# Side-chain swaps in a nanobody against a DUF6916 protein

The target is a DUF6916 domain-containing protein from a Pseudomonadota bacterium.

Target sequence: MIDQLQKNSFEPHLHTIFTIHPEGVEEPVEVTLVEVVGSESKAMTQFSALFKAAAGVFLPQGTYRIGHKQMGKHDLFLVPVVDTEGGADPLYQAAFSRLNNTNDKK

Starting nanobody, numbered sequentially along the chain: QVQLQESGGGLVQAGGSLRLSCAASEHISSLNAMGWFRQAPGKEREFVAAINSAVGITYYADSVKGRFTISRDNAKRTQYLQMSSLKPEDTAVYYCAAIAPSRIFLTEERVDYWGQGTQVTVSS

The two are predicted to dock like this:
Amino acid sequence: MIDQLQKNSFEPHLHTIFTIHPEGVEEPVEVTLVEVVGSESKAMTQFSALFKAAAGVFLPQGTYRIGHKQMGKHDLFLVPVVDTEGGADPLYQAAFSRLNNTNDKK
Amino acid sequence: QVQLQESGGGLVQAGGSLRLSCAASEHISSLNAMGWFRQAPGKEREFVAAINSAVGITYYADSVKGRFTISRDNAKRTQYLQMSSLKPEDTAVYYCAAIAPSRIFLTEERVDYWGQGTQVTVSS
Repeated sequence: MIDQLQKNSFEPHLHTIFTIHPEGVEEPVEVTLVEVVGSESKAMTQFSALFKAAAGVFLPQGTYRIGHKQMGKHDLFLVPVVDTEGGADPLYQAAFSRLNNTNDKK
Repeated sequence: QVQLQESGGGLVQAGGSLRLSCAASEHISSLNAMGWFRQAPGKEREFVAAINSAVGITYYADSVKGRFTISRDNAKRTQYLQMSSLKPEDTAVYYCAAIAPSRIFLTEERVDYWGQGTQVTVSS
């Protein structure tokens, strides 16, 4: 599910619209990718993507089907997070953390 | 059906404070979000503040940020709006609002449950 996505999968799509299809909700939710932050070591890949929703959107924490015209559909675990810049728009974070394969490393 | 009942409105001098309460019926423990809207005379009803029920993240209109604080007491099934540094332009009917568990939009057009409103009047 998440092991196919890299930081550079998201970076070309900064400031573009993604569509979330919550289960049981007839209207899709549009969010904008506003930040991709990450670090990488030989042992571990870690990055996060931050999405901004319109005011008044309240997604519970959970896994959502997210679509993008170029990236296709993916299931992402989204967590509501505080906007430390004090904005009124809700923010949601998807975090990716995985161990790297070391079979080619010296 | 969820019913919302506001209280705590009244007349206050500019610079003063008020605390609004919104008590919900026995079924609010499953609401997704709650908040406050207000309608001043001759104006459209506007968003004031909201709280995400599960994680307690709060949101404020720019016009009230820093002066108003929304909070919730889950055990009492009550949300509060603490209003401080009140100005005459805060004069309005304040409405408690909520959305059902399956709903994700707390906007004026999509609110599932409204209270009847409580008048706040701020004199200069």

All the structures and outcomes here come from computer predictions assessed at the binding interface, and none was measured.

## CDR3 and CDR2 at the target's surface

The first variant combined I104L and R110E in CDR3. The nanobody's Ile104 had rested against target Val25, Val29, Phe58 and Leu59, with a backbone hydrogen bond to Phe58, while its Arg110 formed a salt bridge with target Glu27. For binding, the pair was predicted to be strongly detrimental. The variant could not be placed reliably on the target. Putting a negative charge opposite Glu27 was a plausible cause, though leucine's different shape may also have mattered. The starting design remained the baseline.

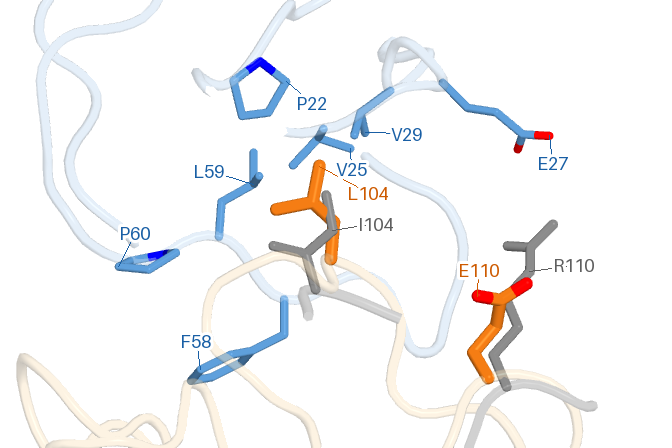
I104L and R110E near target Val25, Glu27, Phe58 and Leu59, with old side chains in gray, new ones in orange and target residues in blue. Dashes in these pictures mark polar contacts in a single prediction; the discussion ignores those that don't recur across predictions.

The swap I57V shortened a CDR2 side chain that lay along target Pro80, Val81 and Val82. With this change, predicted binding went down sharply, and no dependable binding mode emerged. Valine is only one carbon smaller than isoleucine, so the nanobody may have needed that extra reach to cover this nonpolar stretch.

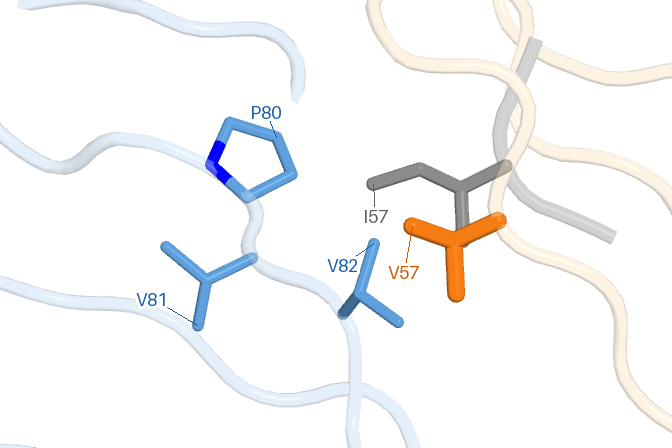
I57V beside target Pro80, Val81 and Val82.

Next, I104F put an aromatic ring in place of the isoleucine nestled among target Val25, Val29, Phe58 and Leu59. In the model, this hindered binding. The ring kept the backbone hydrogen bond and most of the same neighbors, but lost target Val29 and reached Pro22 and Pro60. It apparently fitted the hollow less well than the compact isoleucine, despite touching new surface.

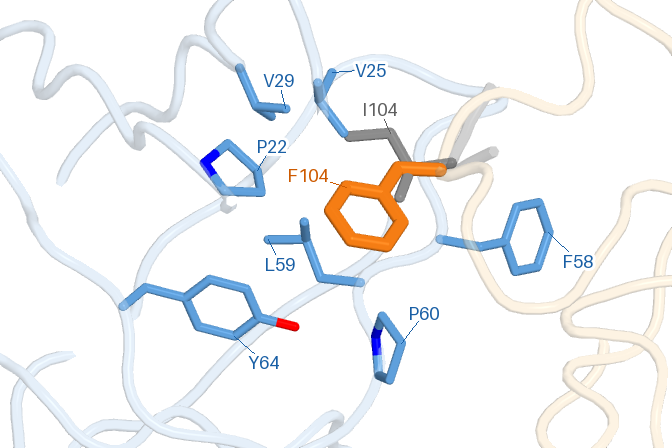
I104F among target Pro22, Val25, Val29, Phe58, Leu59 and Pro60.

L106W enlarged another CDR3 residue, a leucine that leaned on target Phe58 and made a backbone hydrogen bond with target Gly56. Predicted binding was much lower, and the complex had no trustworthy arrangement. Tryptophan may have been too bulky for a spot where the two backbones came so close.

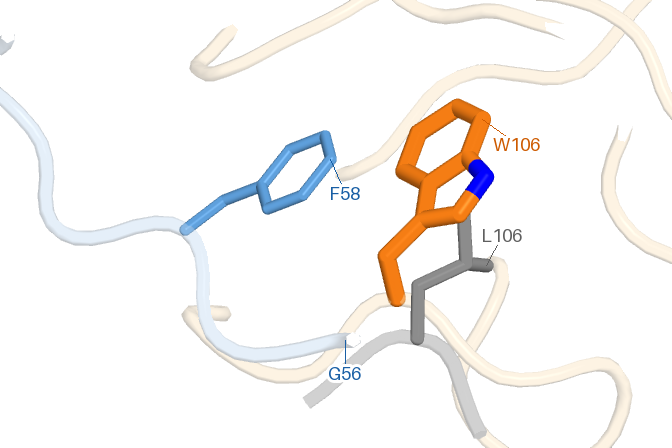
L106W next to target Gly56 and Phe58.

## The rim of the interface

V55T in CDR2 came together with T107V in CDR3. The nanobody's Val55 had sat against target Pro80, and its Thr107 only grazed target Ala55 and Gly56. This combination was predicted to be beneficial for binding, and it became the baseline.

Thr55 made only faint contact with Pro80, and Val107 brushed the same residues as before. Valine and threonine are similar in shape, so the swaps mainly moved a hydroxyl from one part of the rim to another. The contacts did not explain the gain, and neither swap was tested alone.

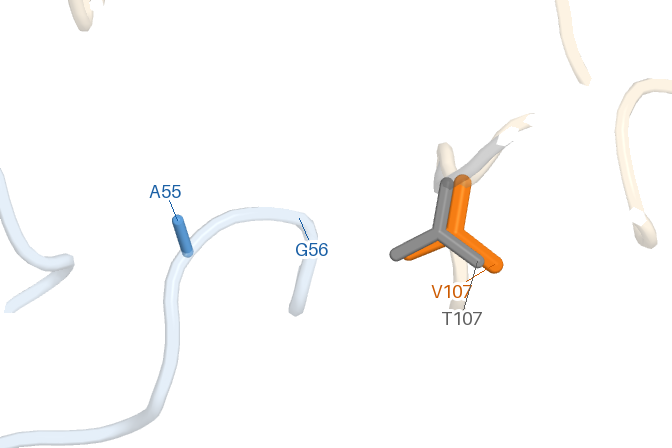
T107V beside target Ala55 and Gly56.

## Around the target's Phe58

Another variant paired Y59L in CDR2 with I104L in CDR3. In the baseline, the nanobody's Tyr59 touched target Phe58, Asp89 and Pro90, and its Ile104 touched target Val25, Phe58 and Leu59. When both became leucine, computed binding dropped steeply, leaving the nanobody's position uncertain. Both new side chains were hydrophobic, which suggested that shape mattered here as well as greasiness, though either swap could have been responsible.

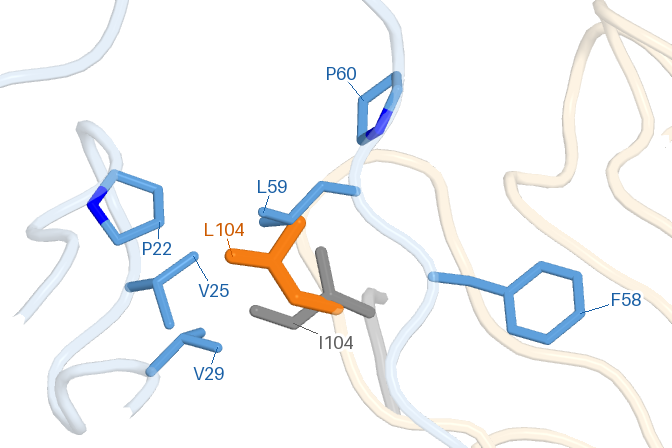
I104L near target Val25, Val29, Phe58 and Leu59.

N32Q and L106Y altered two residues that met the target's backbone. Asn32, in CDR1, hydrogen-bonded to the backbone of target Phe58, while Leu106 touched that residue and bonded to target Gly56. Together, the swaps badly hindered predicted binding, and no convincing complex formed. The longer glutamine may have misplaced its amide, or tyrosine may have crowded the site, as tryptophan seemed to.

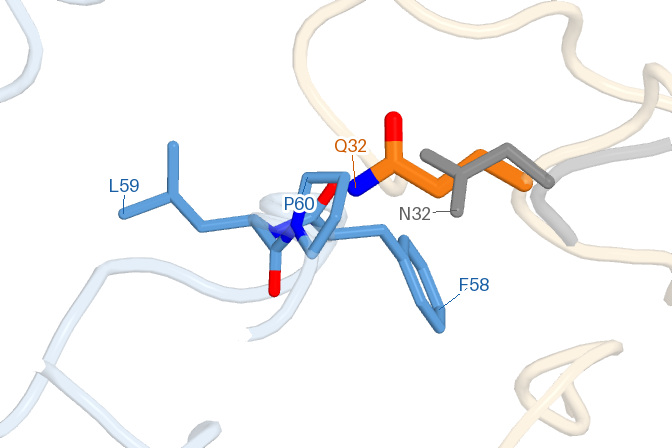
N32Q near target Phe58, Leu59 and Pro60, with the variant overlaid on the earlier design's pose.

Y59L was also tried with S102T. The nanobody's Tyr59 spanned target Phe58, Asp89 and Pro90, whereas Ser102 in CDR3 had no lasting contact with the target. For this pair, modelled binding was far lower, with no settled placement. Suspicion fell on the missing tyrosine ring, since leucine offers no broad, flat face, but an effect of Thr102 on the loop could not be excluded.

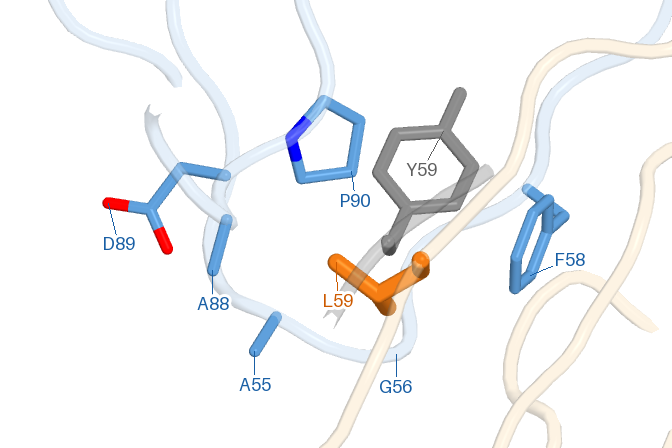
Y59L near target Phe58, Ala88, Asp89 and Pro90.

I104F and L106D then changed two CDR3 residues that both touched target Phe58 and hydrogen-bonded to the target's backbone. The predicted effect on binding was severely detrimental, and the model found no reliable way to seat the nanobody. I104F had already been unfavorable alone. Aspartate probably added to the damage by replacing a hydrophobic contact with a charge that is costly to bury.

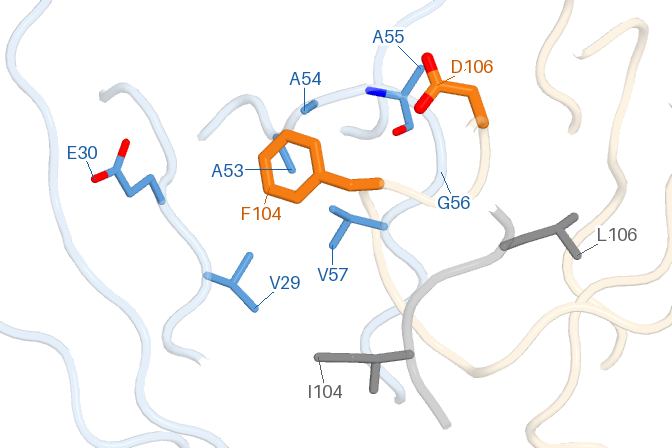
I104F and L106D, with the variant overlaid on the earlier design's pose and target residues including Val29, Ala55, Gly56 and Val57 drawn.

F105N exchanged a CDR3 ring that covered target Val29 and Val57 for a small polar amide. With this swap, expected binding fell a long way, and the pose became unreliable. Asparagine likely offered too little nonpolar surface to shield the valines from water.

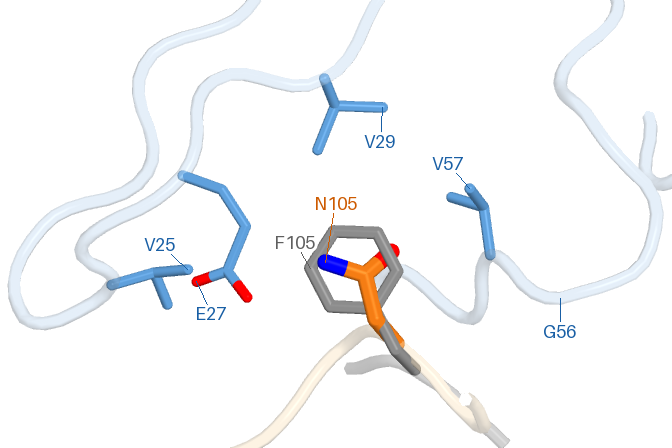
F105N near target Glu27, Val29 and Val57.

Y59P replaced only the nanobody's tyrosine that lay against target Phe58, Asp89 and Pro90. This greatly hindered binding in the prediction, which gave no credible complex. Like leucine, proline lacked the ring that had linked these parts of the target. It also removes a backbone NH and may have distorted the nanobody's strand.

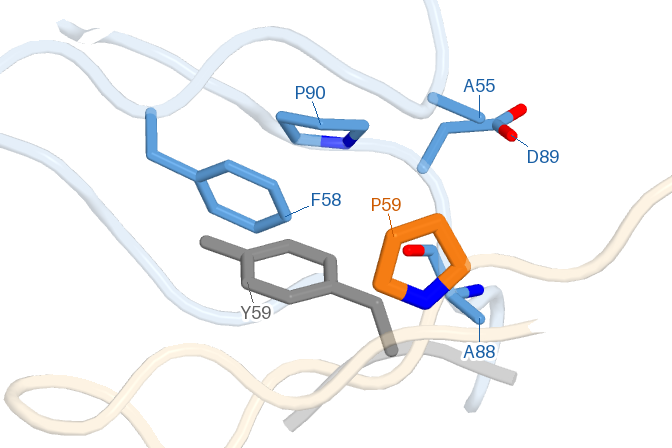
Y59P near target Phe58, Ala88, Asp89 and Pro90.

## The side facing the target's Glu27

The next variant carried I28L and R110K. Ile28, in CDR1, made no consistent contact with the target, and Arg110 held the salt bridge to target Glu27. Predicted binding was higher, and both swaps joined the baseline.

Lys110 kept the salt bridge, Leu28 still made no regular contact, and the nanobody's Phe105 now also touched Glu27. Lysine's smaller charged tip may have let the ring settle closer while preserving the attraction. An indirect contribution from Leu28 was possible too.

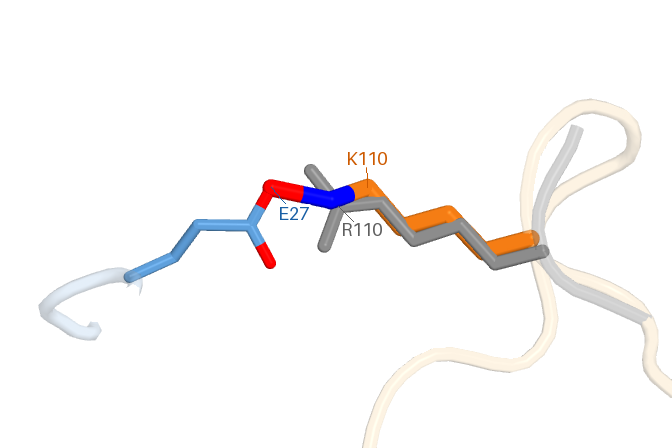
R110K opposite target Glu27.

I104Y and F105R changed adjacent CDR3 residues. Ile104 had been in contact with target Val25, Phe58 and Leu59, and Phe105 with target Glu27, Val29 and Val57. For binding, this pairing was predicted to be highly detrimental.

Tyr104 kept the backbone hydrogen bond to Phe58 but shifted its side-chain contacts toward target Pro22 and Pro60, much as phenylalanine had. Arg105 formed a salt bridge with Glu27 and a hydrogen bond to the backbone of target Pro28, but left both valines. Elsewhere, the nanobody's Tyr59 lost a contact with target Ala88. The new polar bonds apparently could not make up for the lost hydrophobic fit.

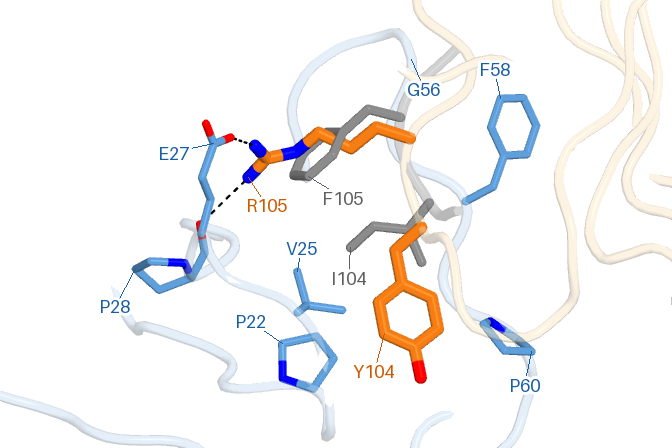
I104Y and F105R near target Pro22, Val25, Glu27, Pro28, Phe58 and Pro60.

F105V put a smaller hydrophobic side chain in place of the ring lying across target Glu27, Val29 and Val57. Computed binding went down heavily, and the nanobody had no well-defined position. Taken with the asparagine and arginine variants, this suggested that the site needed a side chain that was both broad and nonpolar.

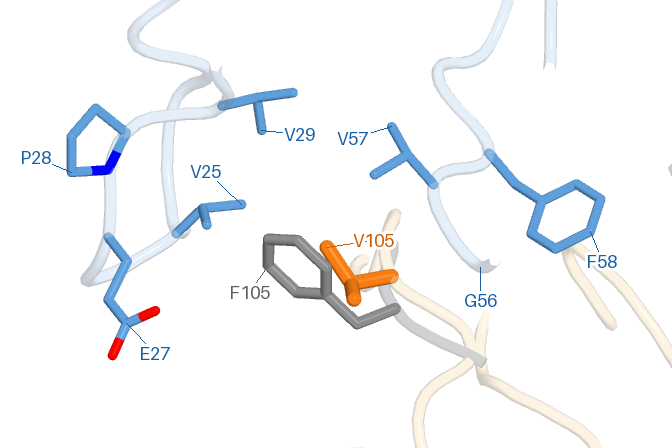
F105V near target Glu27, Val29 and Val57.

## The outer parts of CDR3

E108P replaced a CDR3 glutamate that had no persistent contact with the target. This swap helped predicted binding and was carried into the baseline. Pro108 made no regular contact either, so any explanation had to be indirect. Proline may have stiffened the loop that presents residues 104 to 106, or removing a negative charge may have suited a target with acidic groups at the site.

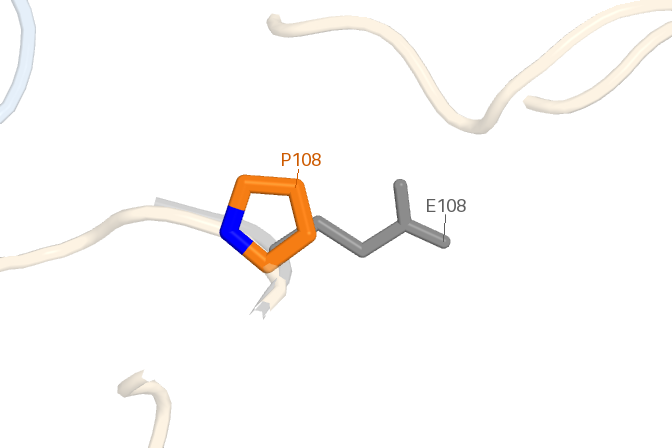
E108P, with no target residue close enough to be drawn.

V107T and D112T followed. The nanobody's Val107 only skimmed target Ala55 and Gly56, and its Asp112 had no sustained contact. Predicted binding held roughly steady, so the baseline was unchanged. Neither threonine engaged the target consistently, in keeping with tolerant positions outside the core of the interface.

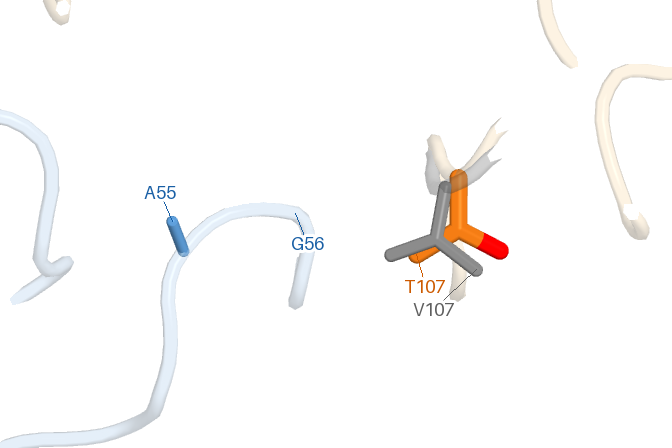
V107T near target Ala55 and Gly56.

V107T was also combined with A100P, changing the valine that brushed target Ala55 and Gly56 and a CDR3 alanine with no regular target contact. The pair was predicted to be about neutral for binding and was not kept. Thr107 lightly touched the same residues, Pro100 did not engage, and the nanobody's Ile104 lost contact with target Leu59. Both returns to Thr107 had made little difference, hinting that V55T drove the earlier gain, although the accompanying swaps left that unproven.

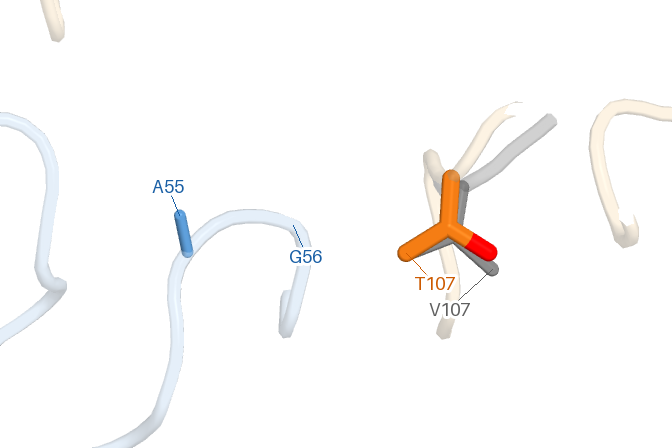
V107T alongside target Ala55 and Gly56.

V111T added a hydroxyl at a CDR3 position that had no stable contact with the target. With this swap, expected binding stayed essentially put, and the baseline stood. Thr111 also made no lasting contact, and its similar shape probably left the loop undisturbed.

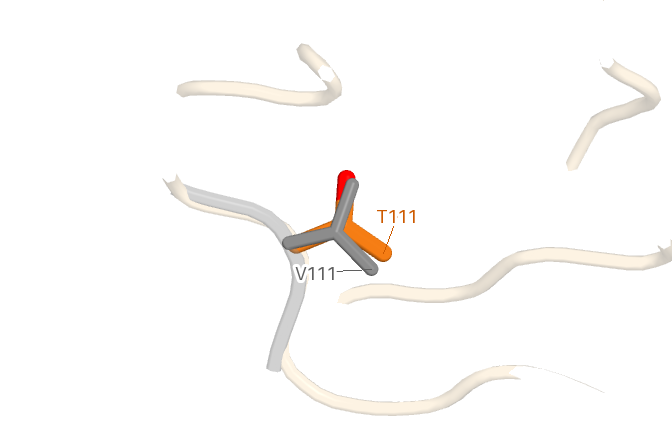
V111T, with no target residue near enough to be shown.

## The whole interface

The best design carried I28L, V55T, T107V, E108P and R110K. It was predicted to bind far better than the starting nanobody, with a confidently modelled interface.

Final sequence: QVQLQESGGGLVQAGGSLRLSCAASEHLSSLNAMGWFRQAPGKEREFVAAINSATGITYYADSVKGRFTISRDNAKRTQYLQMSSLKPEDTAVYYCAAIAPSRIFLVPEKVDYWGQGTQVTVSS

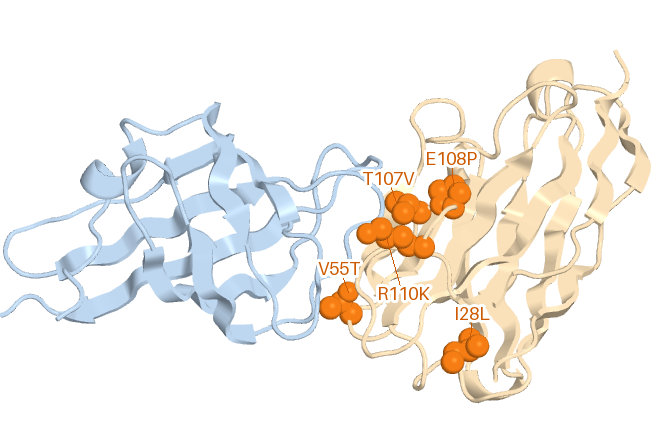
The whole final complex, with the target in pale blue, the nanobody in pale orange and side chains that differ from the start as orange spheres.

The predictions favored a close fit around the target's Phe58. The nanobody surrounded it with Ala33, Ala50, Asn52, Tyr59, Ile104 and Leu106, while Asn32 and Ile104 hydrogen-bonded to its backbone and Leu106 to that of target Gly56. Nearby, nanobody Phe105 covered target Val29 and Val57, Ile57 followed target Pro80 to Val82, and Lys110 paired with target Glu27. The framework contributed too, with Phe47, Tyr60 and Lys65 meeting the target's loop from Glu85 to Ala88.

For a binder to this site, the predictions favor isoleucine at 57 and 104, aromatic rings at 59 and 105, leucine at 106, a short amide at 32 and a positive charge at 110. They argue against shrinking 57 or 105, putting rings at 104 or 106, or placing proline at 59. Charges at 105 and 106 and an acid at 110 also look unfavorable, though these, like glutamine at 32, were seen only in paired swaps. The predicted gains came from modest changes at the edges and a proline at 108, with the hydrophobic core left intact.